# Changing a helical minibinder against thioredoxin

The starting design is a 77-residue minibinder with four helices, and the modelling cannot say with confidence how it sits on its target, thioredoxin from Salisediminibacterium. All structures and binding effects here are computed from modelled interfaces, not measured.

Target sequence: MDAIQTMEELQTSVNDHEAYLLLIKTENCSVCEAVEEQINQGVLDEAELPIGKVRLKDIPEVSGEFLVFTSPTLILFLEGKEQWRGSRFVSYDEIIRIMKLWRS

Starting binder: QSLKESFIRLLKRVRRIVTDPEDREIISRAIKVVEDNPKMTRPQVLRILRMLRDSLFADDPEAAAIVYEFFRVLEQQ

Modelled complex:
């Protein structure tokens, strides 16, 4: 999972992949840390997609650009465009289902 | 009256009736995100409403009803 530290890096990651998953996390967020750990342990391996993380303190403009006001927030981009998002109570099965349908 | 102003009024109304402090803070953050957006389009409002519906309202049926009705009106238009 790549750590994204600038808006330019974020836009490059979203635009240079056919599919990309973005994890947006905040400070002092134990659920954010649990989600990151689950992803690192392979819960989304079936989705076969690149995943990056953003700490909102590093890129505060993400809140306004992507309309993010809860954490964690996961945003799935397909061909550079947001297709799905989940926040607080994330469903990994839904992400996997979308990716399997999109590839088929 | 603009969609942005109407949506801010809705969010403030919902915040007044919600009792859970964490939920009130989330609504306050949503209000700020909307206020700071120079343009608030219908798809953007629907995105925020879906996040609120999915994230906040298991324990507050009055708030959920207000959000649900606004959501339905927007989808019909």
């Amino acid at each position: 999972m790549d750590a994204i530290q600038t808006m330019e890096e974020l836009q490059t990651s979203v635009n240079d992949h056919e599919a990309y998953l973005l994890l947006i996390k905040t400070e002092n967020c134990s659920v954010c840390e649990a989600v990151e750990e689950q992803i690192n342990q392979g819960v989304l391996d079936e989705a076969e997609l690149p995943i990056g993380k953003v700490r909102l303190k590093d890129i505060p403009e993400v809140s306004g650009e992507f309309l993010v006001f809860t954490s964690p927030t996961l945003i799935l981009f397909l061909e550079g465009k947001e297709q799905w998002r989940g926040s607080r109570f994330v469903s990994y099965d839904e992400i996997i289902r979308i990716m399997k349908l999109w590839r088929s | 009256q603009s969609l942005k102003e109407s949506f801010i009024r809705l969010l403030k109304r919902v915040r007044r009736i919600v009792t859970d402090p964490e939920d009130r803070e989330i609504i306050s953050r949503a209000i700020k995100v909307v206020e700071d957006n120079p343009k608030m389009t219908r798809p953007q409002v629907l995105r925020i409403l879906r996040m609120l519906r999915d994230s906040l309202f298991a324990d507050d049926p009055e708030a959920a009803a207000i959000v649900y009705e606004f959501f339905r009106v927007l989808e019909q238009q």

Each variant is built on and compared with the incumbent, the best design so far. Changes always refer to the binder.

## I26W

What does a tryptophan do at position 26 of helix 2? I26W is expected to reduce affinity. Neither design docks reliably, so contacts cannot explain the cost of the larger ring.

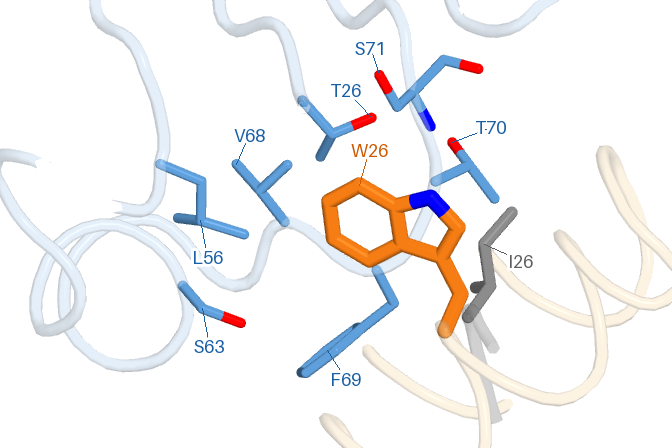
I26W near target V68, F69 and T70, with the old binder overlaid on the new pose, the old side chain gray, the new one orange and target residues blue. Here and below, any dashes link polar atoms that lie close in one sampled model; some don't hold up in repeat predictions, and the text doesn't count them.

## V33F

How does an aromatic ring fare further along helix 2? V33F is expected to be a weaker binder. Its placement remains uncertain, leaving the cause open.

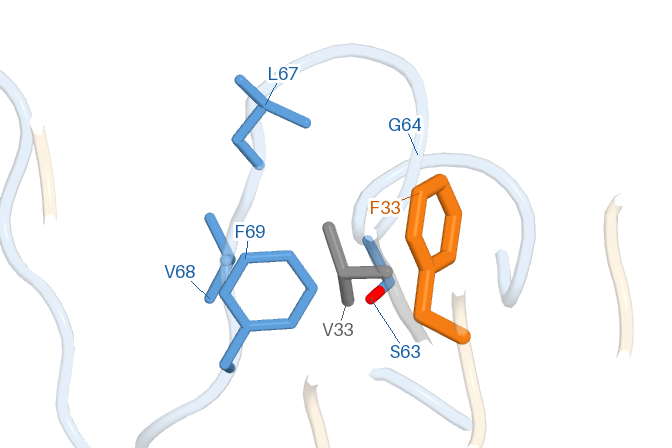
V33F beside target S63, G64 and F69.

## I48A

What happens when an isoleucine in helix 3 shrinks to alanine? I48A is expected to lower affinity. It removes nonpolar surface, but there is no dependable pose to tie that to a contact.

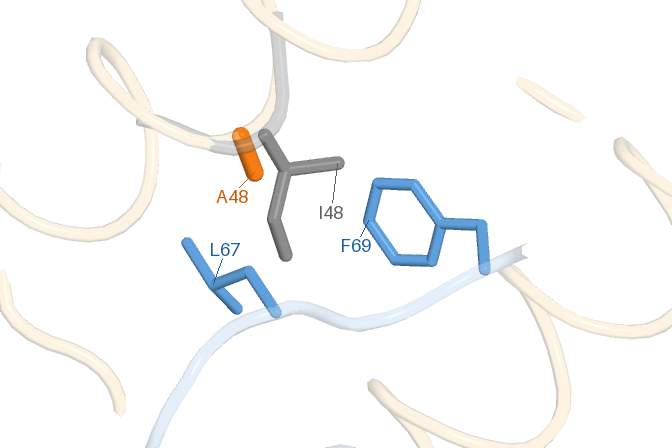
I48A near target L67 and F69, with the old binder overlaid on the new pose.

## R29S, A30Y and S55Y

What about a serine and two tyrosines across helices 2 and 3? Together, R29S, A30Y and S55Y are expected to weaken binding. The docking is still unresolved, and the lost charge cannot be separated from the added bulk.

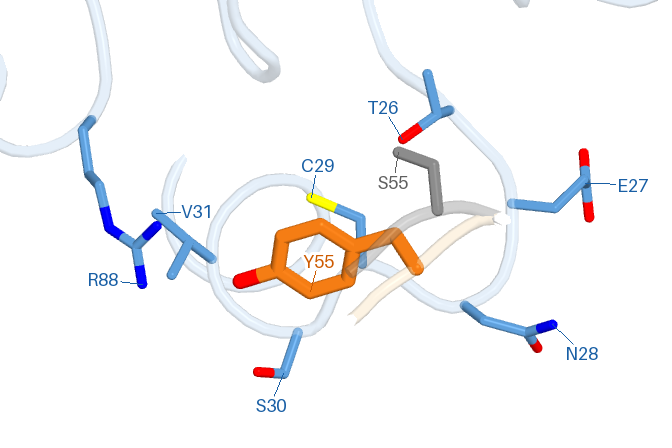
S55Y near target C29, S30 and R88, with the old binder overlaid on the new pose.

## R47K

Does the kind of positive side chain matter in helix 3? R47K is expected to reduce affinity. The charge is preserved, and no trustworthy contacts explain the loss. The starting design remains the incumbent.

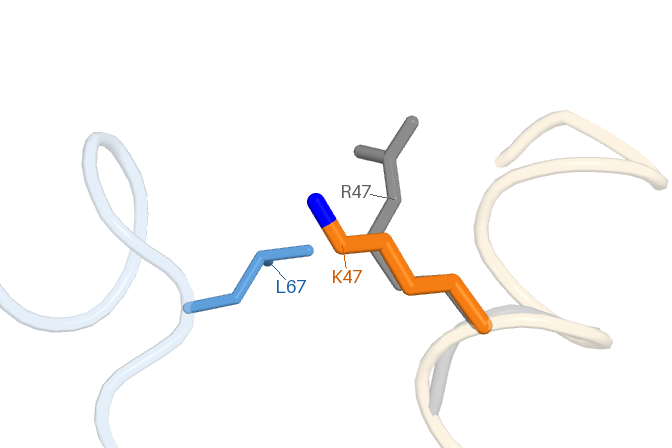
R47K near target L67, with the old binder overlaid on the new pose.

## S55L

How does leucine compare with serine at position 55? S55L is expected to enhance affinity and is carried forward. The binder now takes a defined pose, with the backbone of its L55 hydrogen-bonding to target R88. Serine has the same backbone, so leucine probably helps indirectly, by favoring the helix or supplying nonpolar surface.

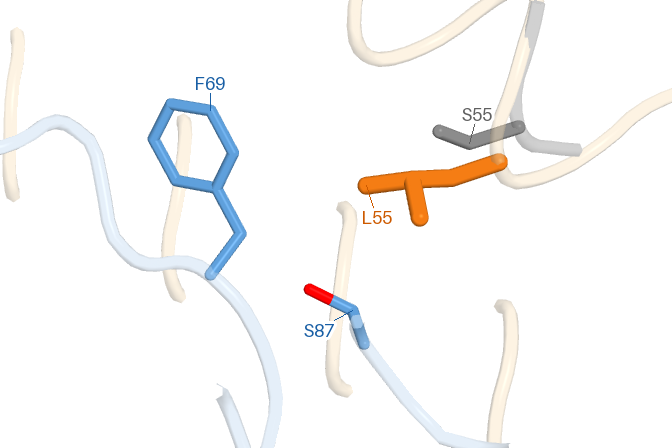
S55L near target F69 and S87, with the old binder overlaid on the new pose.

## M51I

What does isoleucine do one turn earlier in helix 3? M51I is expected to be a much stronger binder and becomes the incumbent. Methionine rests against target L67 and F69, while isoleucine keeps both and also reaches target R85. Binder L52 gains contact with F69 too. The stiffer, branched side chain may seat the helix more snugly on this nonpolar target loop.

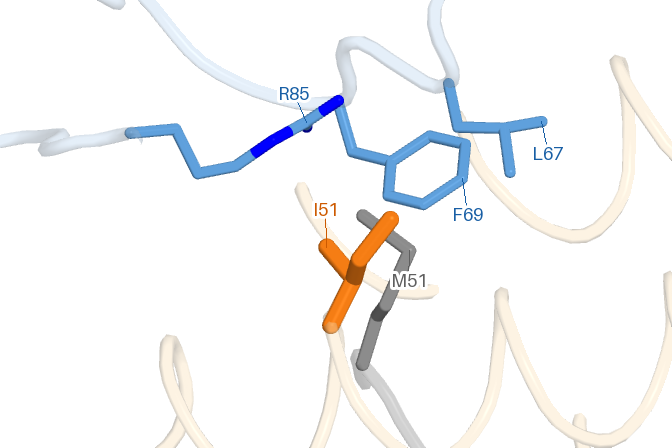
M51I among target L67, F69 and R85.

## I26H, V33K and F57W

What follows from two polar residues in helix 2 and a larger ring in helix 3? I26H, V33K and F57W are expected to reduce affinity sharply. In the incumbent, I26 meets target T70, V33 lies against target S63, G64 and F69, and F57 only grazes target R88. The variant loses its reliable pose. Burying a lysine beside F69 is a plausible cause, though no change is isolated.

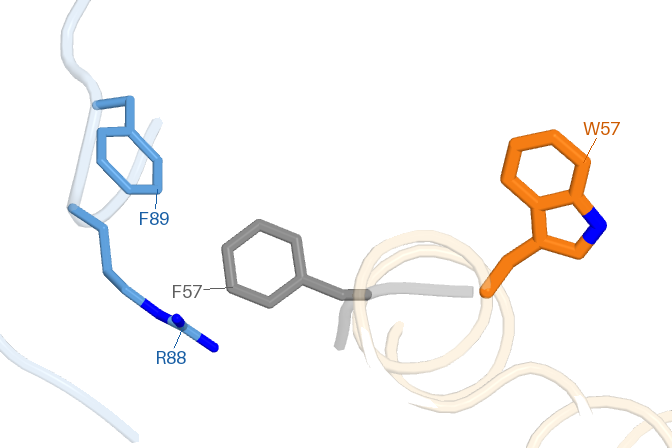
F57W near target R88 and F89, with the variant overlaid on the earlier design's pose.

## R47K with I51 and L55

How does lysine fare now that the binder has a defined pose? This time R47K is expected to leave affinity about the same, and arginine stays. Both side chains touch target L67, form a salt bridge with target E82 and sit near the like charge of target R85. Either appears able to do the job here.

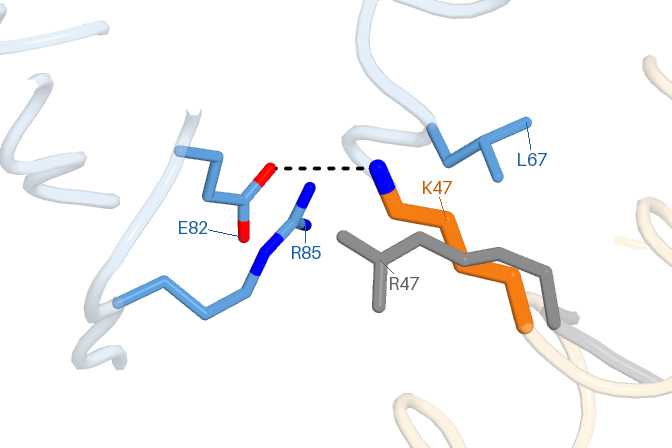
R47K beside target L67, E82 and R85.

## S6R

Does an added charge on helix 1 matter? S6R is expected to bind much like the incumbent and is not kept. Neither serine nor arginine makes lasting contact with the target.

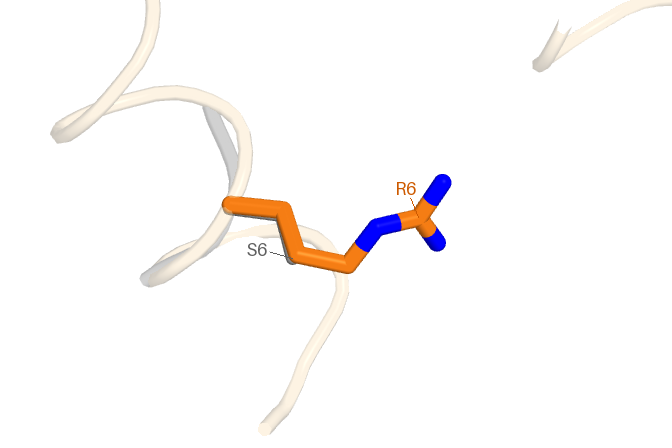
S6R, with no target residue close enough to draw.

## R24H, V33I and I48T

How do two changes in helix 2 combine with a threonine in helix 3? The R24H, V33I and I48T variant is expected to be a weaker binder. Position 24 has no steady contact in either design. Position 33 loses target G64 and position 48 loses target L67, although both retain target F69. A looser fit could contribute, but the blame cannot be assigned.

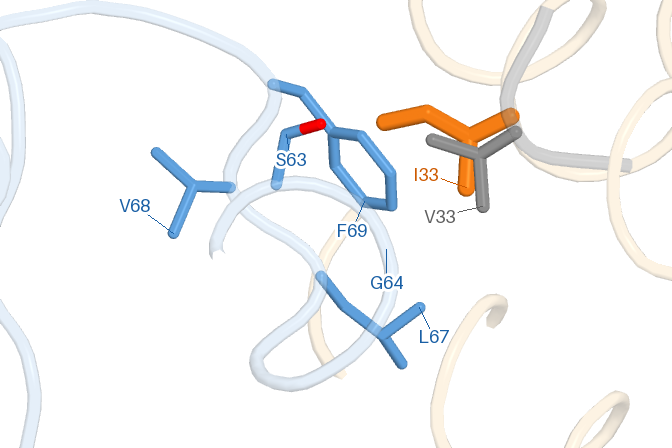
V33I beside target S63, G64 and F69.

## I26L, R29M and L55Q

What if helix 2 takes leucine and methionine while position 55 turns polar? A large drop in affinity is expected from I26L, R29M and L55Q. Beforehand, I26 contacts target T70, R29 contacts target F69, and L55 lies against both. Afterwards the binder cannot be placed reliably. Glutamine's amide may suit that patch poorly, though the other changes could share the cost.

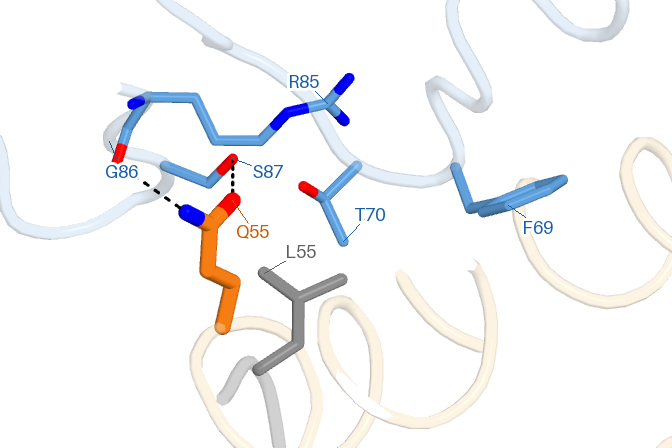
L55Q near target F69, T70 and S87.

## L56I

Does the branching of the next residue in helix 3 matter? L56I is expected to have little effect on affinity, so leucine stays. Neither side chain steadily engages the target. Neighboring binder L55 loses its contact with target F69, apparently at little cost.

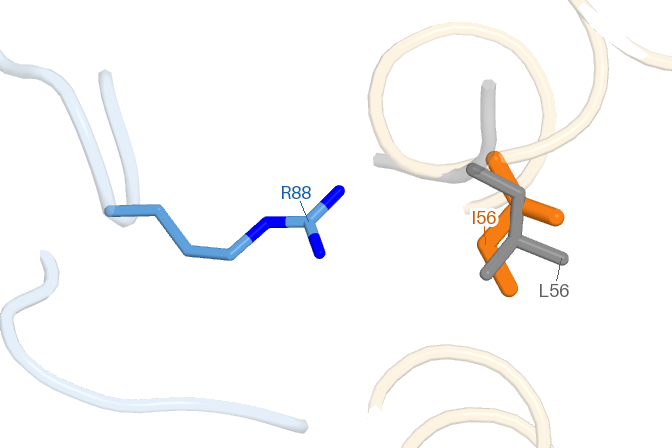
L56I near target R88.

## D23E

What does a longer acidic side chain do in helix 2? Affinity is expected to hold roughly steady with D23E, which is not adopted. Aspartate forms a salt bridge with target R88, whereas glutamate merely brushes it. Binder E22 also lies against R88 and may make that bridge dispensable.

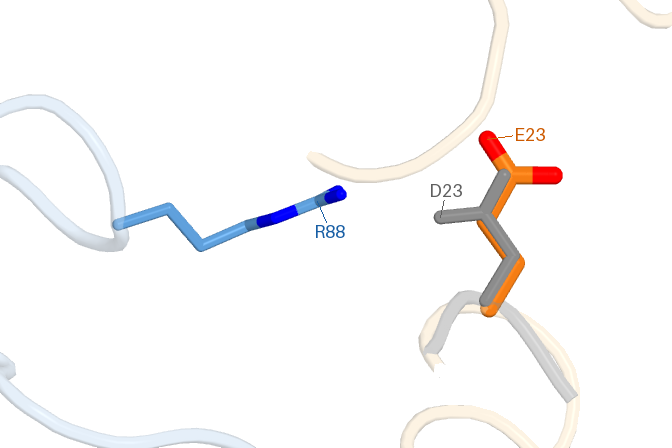
D23E beside target R88.

## I51N

How does a polar residue of similar size fare at position 51? I51N is expected to be a far weaker binder. Isoleucine nestles among target L67, F69 and R85, while asparagine leaves the docking uncertain. Since methionine also supports a pose, this site seems to need a nonpolar side chain: an amide is costly to bury without hydrogen-bond partners.

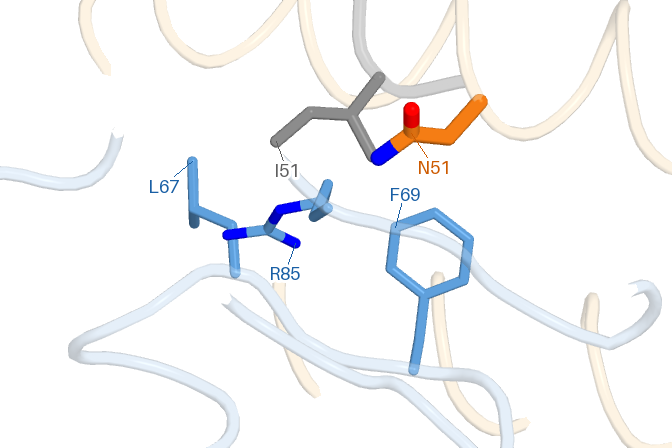
I51N near target L67, F69 and R85.

## Q44T, I48A and V67I

What comes of two smaller residues in helix 3 and a larger one in helix 4? Q44T, I48A and V67I are expected to enhance affinity, and all are carried forward. Binder T44 reaches target L67, where glutamine has no steady contact. Binder A48 gives up L67 but keeps target F69, and binder position 67 stays off the interface.

Elsewhere, binder D59 gains a salt bridge with target R88, while binder E22 stops packing against R88 and V33 leaves target G64. I48A alone is unfavorable in the starting design, so its effect may depend on context, with T44 perhaps covering the surface it vacates.

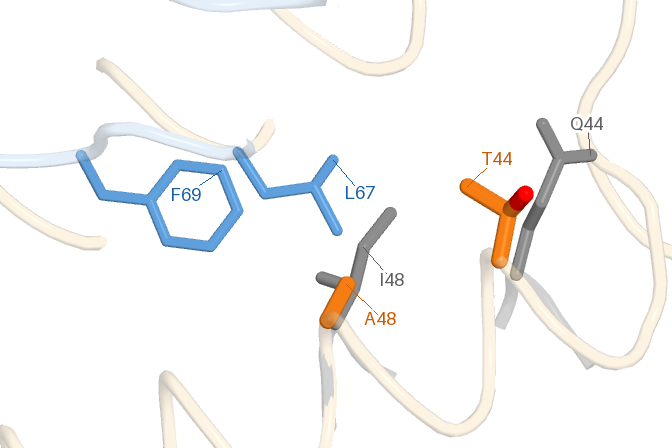
I48A and Q44T beside target L67 and F69.

## V33L, L52M and L55N

What happens when three binder residues facing the same target ring change at once? V33L, L52M and L55N are expected to reduce affinity greatly. L33 adds a contact with target G64, but M52 only skims target F69. N55 trades leucine's contacts with target F69, T70 and R88 for packing against target R85 and hydrogen bonds to its backbone and to target S87.

Binder R29 and A48 also lose F69, although binder L56 gains it. The new hydrogen bonds seem not to repay the disrupted packing around the ring.

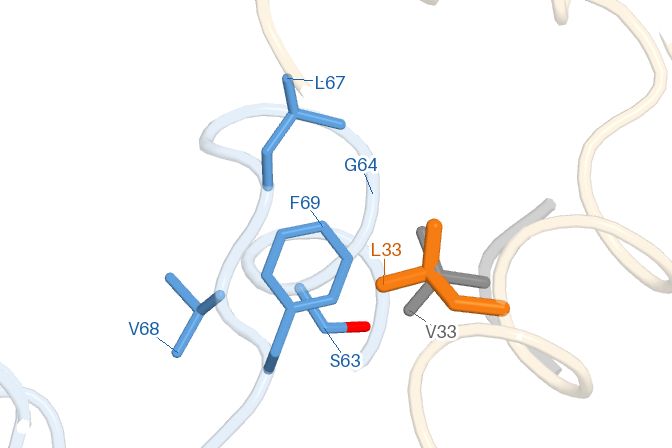
V33L beside target S63, G64 and F69.

## R16S, R29Q and L74V

What is the effect of replacing two arginines and trimming a leucine in helix 4? The R16S, R29Q and L74V variant is expected to be a stronger binder and becomes the incumbent. Q29 lies against target F69 as arginine does, and positions 16 and 74 make no steady contact before or after. These contacts do not explain the gain, though less positive charge might ease the approach to the target's arginines.

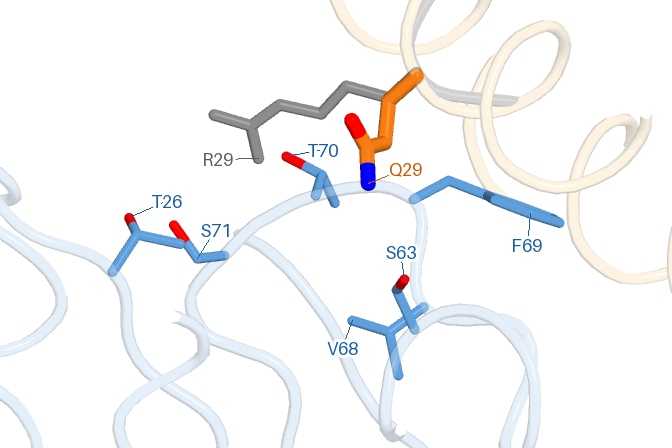
R29Q near target V68, F69 and T70.

## The resulting design

The best design carries R16S, R29Q, Q44T, I48A, M51I, S55L, V67I and L74V. It has a confidently modelled interface and is expected to bind far more strongly than the start.

Final binder: QSLKESFIRLLKRVRSIVTDPEDREIISQAIKVVEDNPKMTRPTVLRALRILRDLLFADDPEAAAIIYEFFRVVEQQ

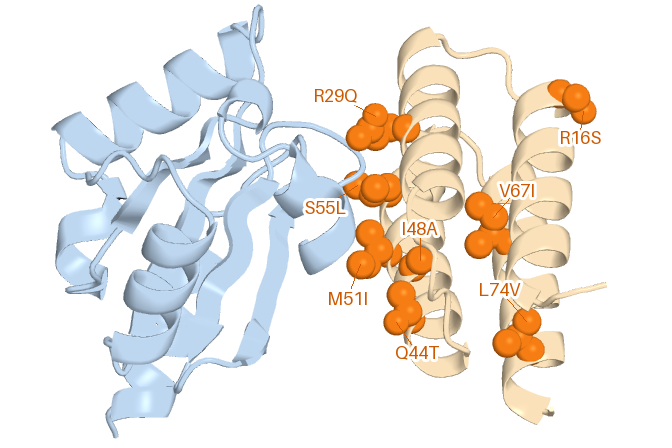
The final complex, with the target pale blue, the binder pale orange and side chains that differ from the start as orange spheres.

## What this target wants

The predictions favor a mostly nonpolar cradle, formed by helices 2 and 3, around the target loop bearing L67, F69 and T70. The clearest evidence supports isoleucine at binder position 51 and leucine at 55. Binder Q29, A30, V33, A48 and L52 also surround F69, while T44 meets L67 and I26 meets T70.

Charges border this patch. Binder E22, D23 and D59 pair with target R88, and binder R47 pairs with target E82. Once the pose is established, positions 23 and 47 tolerate the charge-preserving swaps tried.

The predictions argue against a polar residue at 51 and, less directly, at 55. They also favor keeping I26 and V33, since every variant replacing either is expected to bind more weakly, although only the aromatic replacements are tested alone.